# A nanobody against a DUF3888 domain protein

The surface this nanobody covered was made mostly of loops. It took in a pair of neighbouring tyrosines, a largely nonpolar stretch with exposed backbone, several acidic side chains on strands, and a proline-rich segment near the end of the chain. It belonged to a DUF3888 domain-containing protein from Paenibacillus lycopersici, and the sequence used may be just one domain of that protein.

The target sequence: MLLLLLLPHMEHELAKGYADVLKSPPMLYPYYVDVVNTERLNGFRGFSLRIVLDAVPTVGPHIAVGEDKFTFDISPIADVKLVRYEHVKGPDPSSFPPNYKDLLK

The starting nanobody, 115 residues long: QVQLQESGGGLVQPGGSLRLSCAASGSNFSRYILGWYRQPPGKQREWVATINRNGAIPYADSVKGRFAISRDNAKNTVYLQMNDLKPEDTAVYYCNANYYGSNSWGQGTQVTVSS

Every structure and every change in binding described here was computed, and none was measured. Residues are numbered sequentially along each chain, without an antibody numbering scheme.

At the start, the binder's CDR2 lay against target Tyr31 and Tyr32 and reached the acids Asp54 and Glu67. CDR3 ran from target Ala64 across to Ser95, while framework residues covered target Pro61 to Ile63, Pro97 and Tyr100. A script chose the edits, making each on the best design so far.

## The CDR2 and CDR3 loops

The first candidate carried A56R, in CDR2, where the binder's alanine rested against target Tyr31. The predicted effect was neutral, and the edit was dropped. Arginine kept that contact and added a hydrogen bond to the backbone of target Pro30, while binder Asn52 gained contact with target Tyr32. The cost of pinning down a long, flexible side chain may have offset those gains.

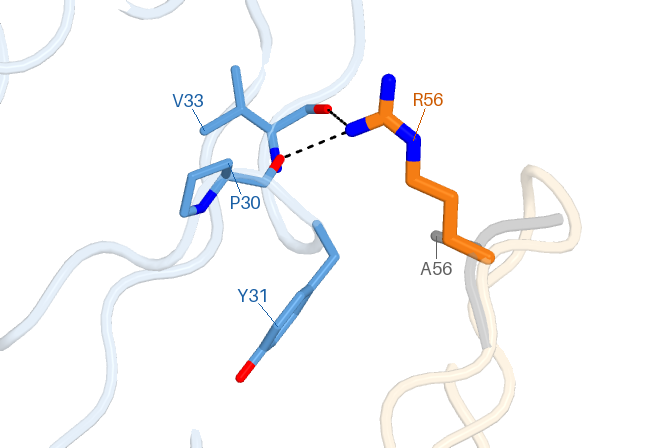
A56R beside target Pro30, Tyr31 and Val33, with the old side chain gray, the new one orange and target residues blue. Only one of the repeated predictions is pictured each time, with dashes for its possible hydrogen bonds; the text counts only contacts that most of the models share.

Next came Y100W, in CDR3, where the binder's tyrosine lay against target Glu67 and Lys89. This candidate came out level in the prediction, so tyrosine stayed. Tryptophan still met Glu67 but traded Lys89 for Val88, which suggests that one aromatic contact had replaced another of similar worth.

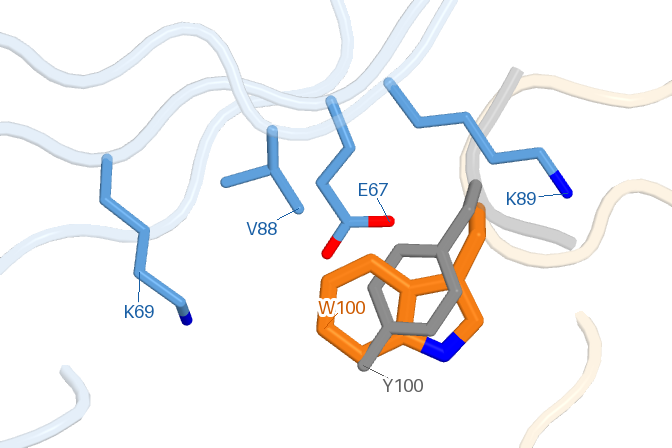
Y100W with target Glu67, Val88 and Lys89.

G101A put a methyl group on the neighbouring binder glycine, which only grazed target Ala64 to Gly66, Asp92 and Ser95. Predicted binding hardly moved, and the edit was not kept. Alanine settled against target Gly66 and Lys89, and binder Ile33 reached target Tyr32, but binder Gln44 lost its hydrogen bond to target Tyr100. Gains and losses may have cancelled.

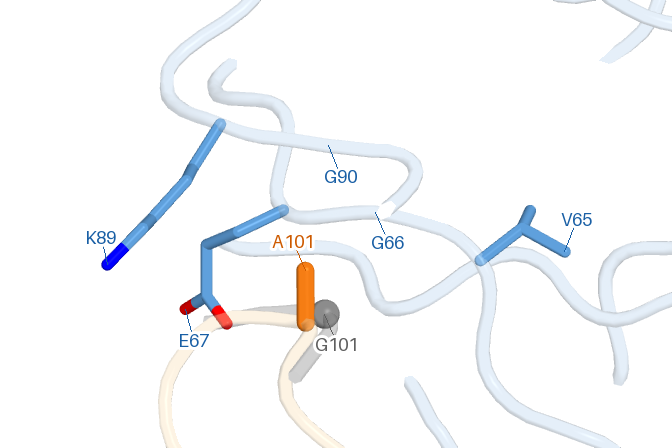
G101A among target Val65, Gly66, Glu67 and Lys89.

A56L returned to the binder alanine that touched target Tyr31. The prediction showed no real difference, leaving the starting design in place. Leucine met the same tyrosine; elsewhere, binder Ile33 gained target Tyr32 and binder Asn54 lost contact with target Asp34. The extra nonpolar bulk apparently found nothing more to cover.

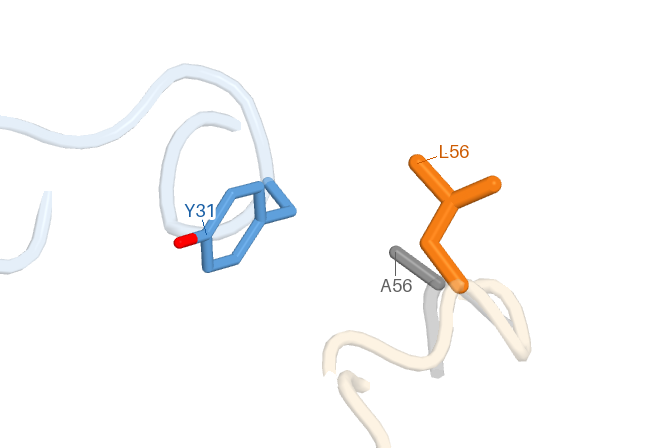
A56L next to target Tyr31.

## CDR2 around target Tyr31

P58G removed the ring of a CDR2 proline that pressed against target Tyr31. The edit was predicted to improve binding, and this candidate became the best design so far. Glycine itself scarcely reached the tyrosine, but binder Trp47 and Asn52 now lay against it, and binder Ile33 against target Tyr32. Taking away a rigid ring probably let the surrounding residues close in. A residue can touch the target and still be in the way.

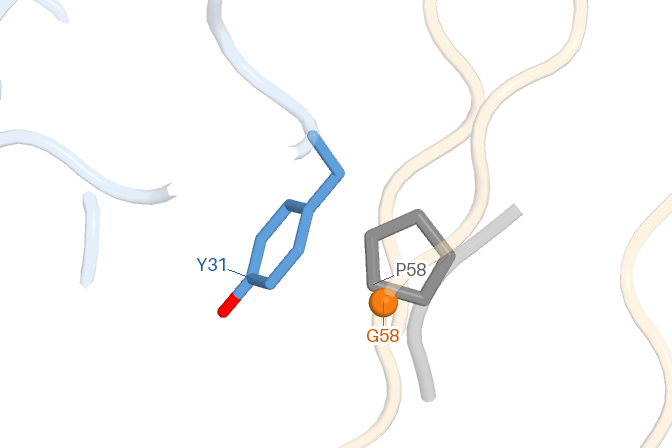
P58G beside target Tyr31.

With Gly58 in place, I57T changed the adjacent binder isoleucine, which had only a glancing contact with target Tyr31. The candidate came out behind in the prediction and was discarded. Threonine was just as peripheral, but binder Ala56 lost its contact with Tyr31. Isoleucine may therefore have helped to hold the loop in position.

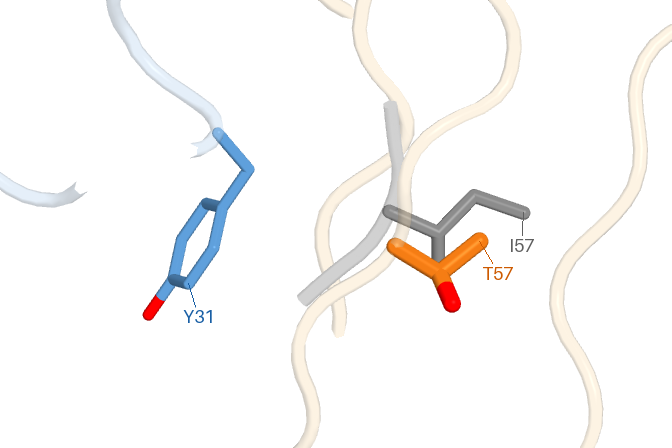
I57T near target Tyr31.

A56R was then tried on the Gly58 design, where the binder's alanine still sat against target Tyr31. This time the predicted effect was negative, and alanine was retained. Arginine touched Tyr31 without its earlier bond to Pro30, and binder Asn52 lost contact with the tyrosine. A long side chain that the original loop tolerated seems to have disturbed the new arrangement.

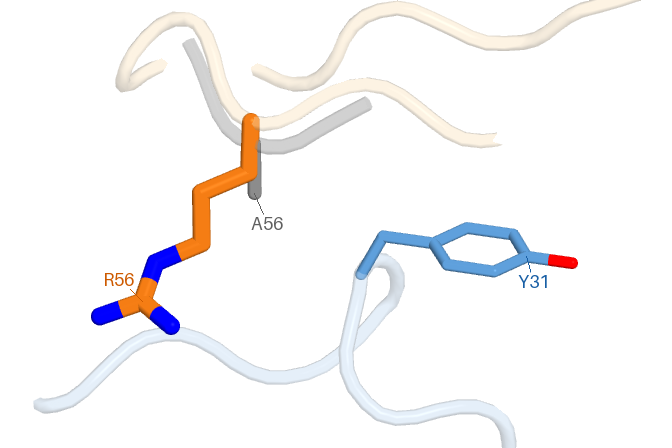
A56R on the Gly58 design, with target Tyr31.

A56G stripped away the binder methyl group that met target Tyr31. It was predicted to impair binding and was set aside. Glycine made only faint contact with the ring, and may also have loosened the loop. Taken together, the variants suggested that position 56 benefited from some side chain but gained nothing from one larger than alanine.

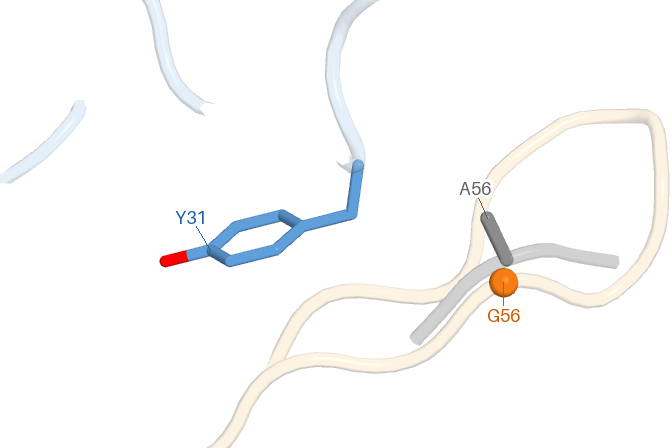
A56G next to target Tyr31.

## Target Asp92, Ser95 and the tyrosine pair

In CDR3, S102H replaced a binder serine that touched target Asp92 and hydrogen-bonded to it. The candidate finished about even in the prediction and was not adopted. Histidine preserved the hydrogen bond while leaning on target Ser95 instead. Either residue can donate a hydrogen bond to a carboxylate, which may be all this site required.

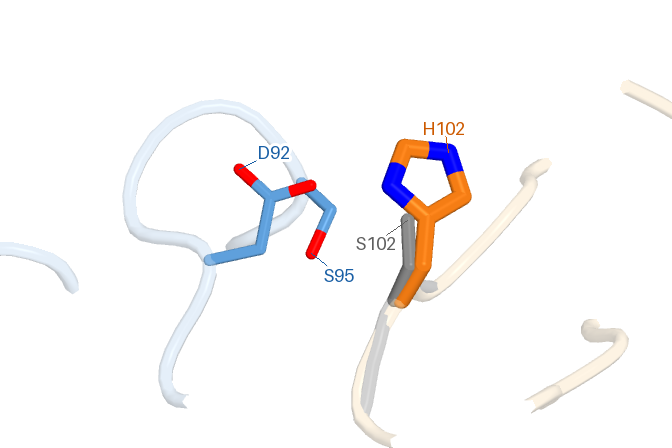
S102H with target Asp92 and Ser95.

G58W placed the largest side chain where the binder's glycine just brushed target Tyr31. The predicted effect was strongly negative, and glycine remained. The complex could not be modelled with confidence, so no new contacts can be described. Crowding is a plausible cause, consistent with glycine having done better than proline.

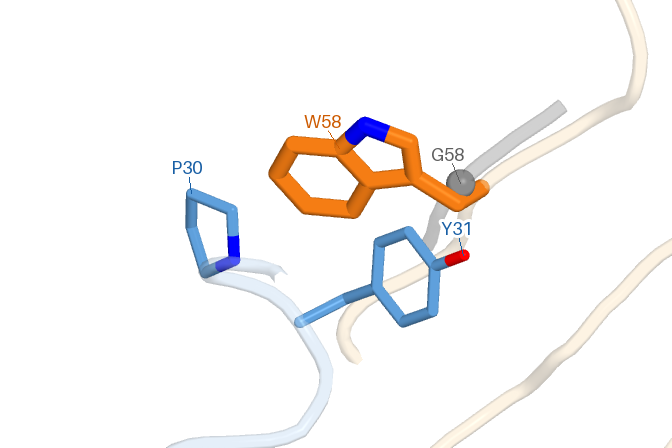
G58W beside target Pro30 and Tyr31.

N103F altered a CDR3 asparagine of the binder that hydrogen-bonded to the backbone of target Ala64, lay against target Ser95, and bonded to that serine through its own backbone. This candidate fell far behind in the prediction and was rejected. Phenylalanine kept the Ser95 bond and spread over target Ile63, Ala64, Ser95, Phe96 and Pro97, but lost the bond to Ala64. The wider contact probably could not pay for fitting a bulky ring where a small amide had been.

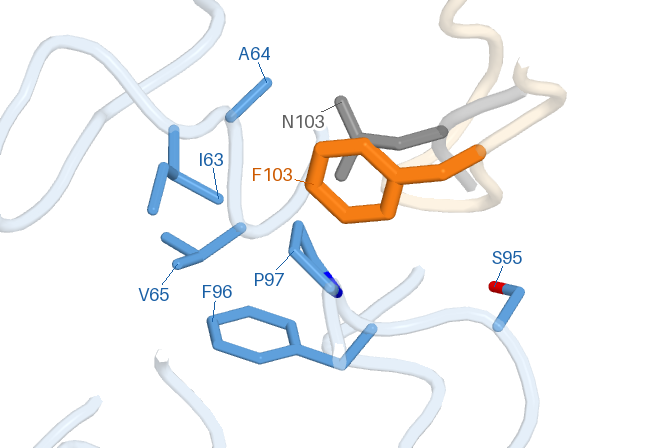
N103F among target Ile63, Ala64, Ser95, Phe96 and Pro97.

T50N changed a binder threonine in CDR2 that nestled against target Tyr31 and Tyr32 and hydrogen-bonded to the latter. It was predicted to impair binding severely, so threonine stayed. Asparagine kept the bond and the Tyr31 contact but no longer fitted closely against Tyr32. Farther off, binder Gln44 let go of target Tyr100, and binder Ser102 lost close contact with target Asp92. Threonine's branched shape may have helped seat the whole nanobody.

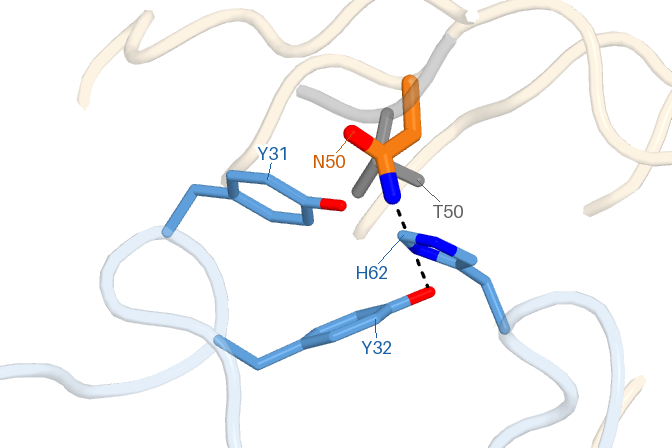
T50N with target Tyr31, Tyr32 and His62.

## The acidic patch and its neighbouring loops

Y100W was revisited on the Gly58 design, with the binder's tyrosine again resting on target Glu67 and Lys89. Once more the predicted effect was negligible, and the edit was left out. Tryptophan lay against target Val88 and Lys89 and made a backbone hydrogen bond to Glu67. Either aromatic ring seemed to serve here.

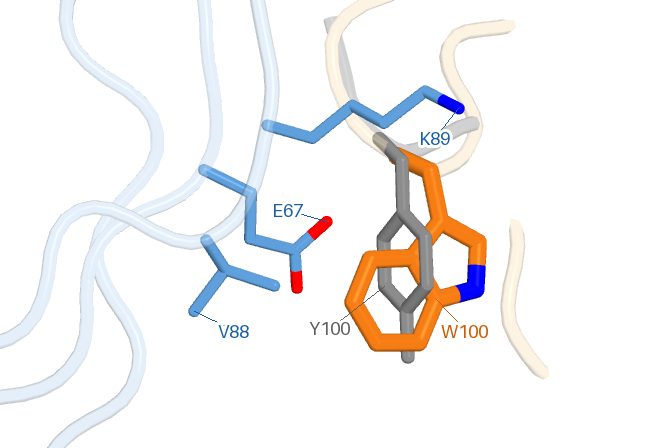
Y100W on the Gly58 design, with target Glu67, Val88 and Lys89.

Y99R replaced a CDR3 tyrosine of the binder that had no consistent contact with the target. The candidate came out ahead in the prediction and became the best design so far, carrying both Gly58 and Arg99. Arginine only skirted target Glu67, so direct contacts did not explain the gain. A positive charge near this acidic region may have helped through longer-range attraction.

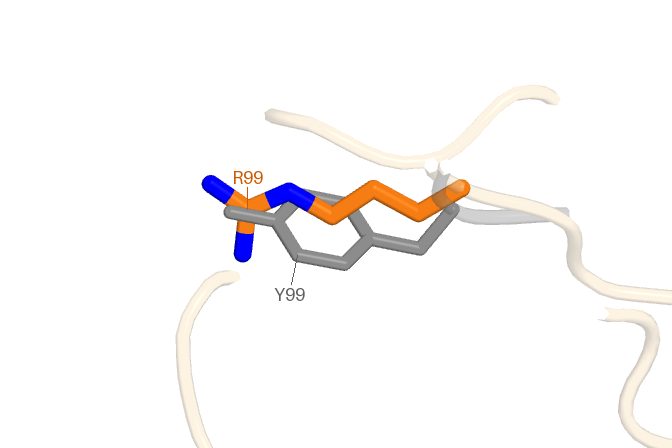
Y99R, with no target residue close enough to be drawn.

On that design, N103L replaced the binder asparagine that bridged target Ala64 and Ser95. The predicted effect was negative, and the edit went no further. Leucine held the backbone bond to Ser95 and touched Ser95 and target Phe96, but could not bond to Ala64. Since leucine is close to asparagine in size, the missing polar group was a likely cause.

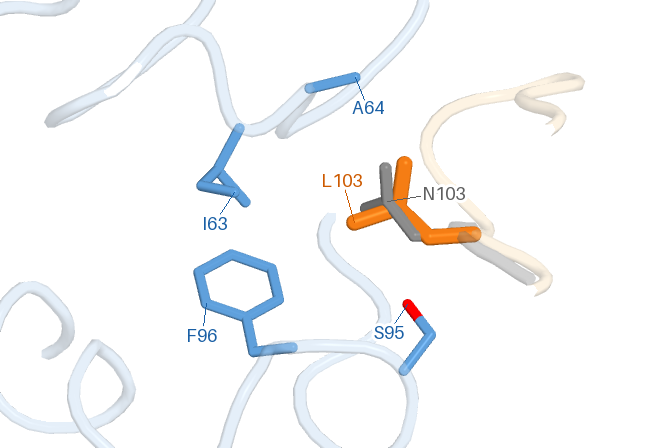
N103L with target Ile63, Ala64, Ser95 and Phe96.

N103Y put a ring with a hydroxyl in place of the same binder asparagine, between target Ala64 and Ser95. It came out far behind in the prediction and was also dropped. Tyrosine maintained both hydrogen bonds and reached target Phe96 and Pro97, yet binder Gln44 lost target Tyr100 and binder Asn52 lost its close contact with target Tyr31. Bonding to Ala64 was thus not enough. Both aromatic residues fared worse than leucine, suggesting that size mattered alongside polarity.

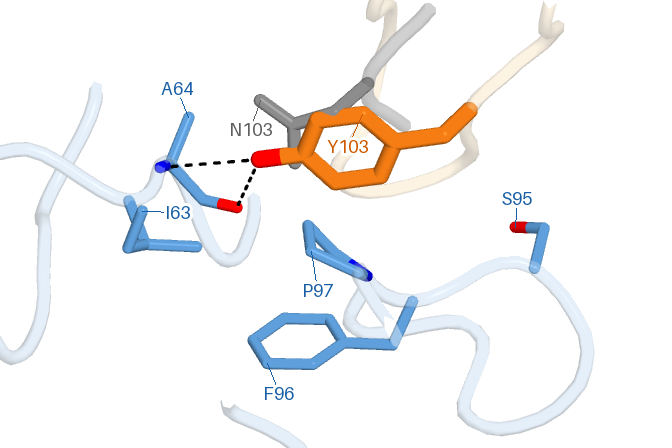
N103Y with target Ile63, Ala64, Ser95, Phe96 and Pro97.

N52Q lengthened a binder asparagine in CDR2 that lay against target Tyr31 and hydrogen-bonded to its backbone. The edit was predicted to impair binding and was not retained. Glutamine kept the bond but lost the snug contact, and neighbouring binder Arg53 lost its salt bridge with target Glu67. The extra methylene probably nudged the loop out of position.

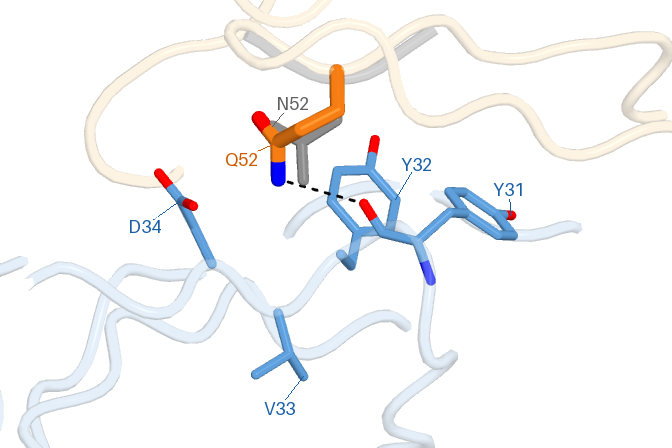
N52Q beside target Tyr31, Tyr32, Val33 and Asp34.

## The whole interface

The best design overall carried P58G and Y99R. It came out far ahead of the starting nanobody in the prediction, with a confidently modelled interface.

Its sequence: QVQLQESGGGLVQPGGSLRLSCAASGSNFSRYILGWYRQPPGKQREWVATINRNGAIGYADSVKGRFAISRDNAKNTVYLQMNDLKPEDTAVYYCNANRYGSNSWGQGTQVTVSS

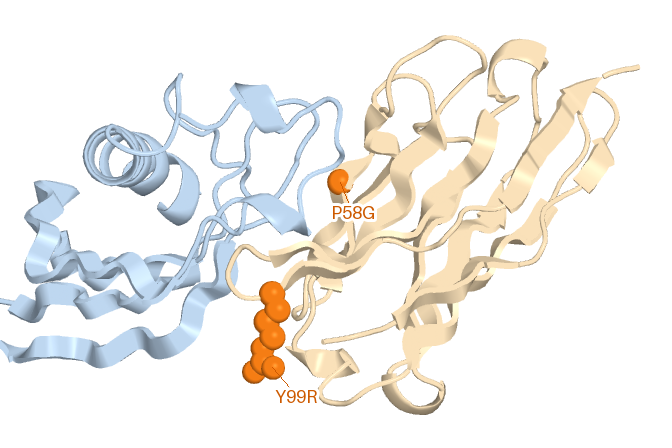
The final complex, with the target pale blue, the binder pale orange and the side chains changed by P58G and Y99R as orange spheres.

Around target Tyr31 and Tyr32, the predictions favored a compact, close fit: binder Thr50 and Asn52 for hydrogen bonds, Ala56 for a small nonpolar contact, Ile57 as likely support, and Gly58 to leave room. Between target Ala64 and Ser95, they favored the small amide of binder Asn103.

Near the target's acids, they favored positive charge. Binder Arg53 formed salt bridges with target Asp34, Asp54 and Glu67, and binder Arg99 sat at the fringe. Binder position 100 accepted either aromatic tried, and position 102 either hydrogen-bond donor. Framework residues Tyr37, Gln44, Arg45, Trp47 and Trp105 completed the binder's contact surface, though none was edited.

The predictions argued against bulk at binder position 58, aromatic or purely nonpolar side chains at 103, asparagine at 50, a longer amide at 52, threonine at 57, and glycine or arginine at 56 once Gly58 was present. On this surface they favored side chains that fitted without displacing their neighbours over those that simply touched more of the target.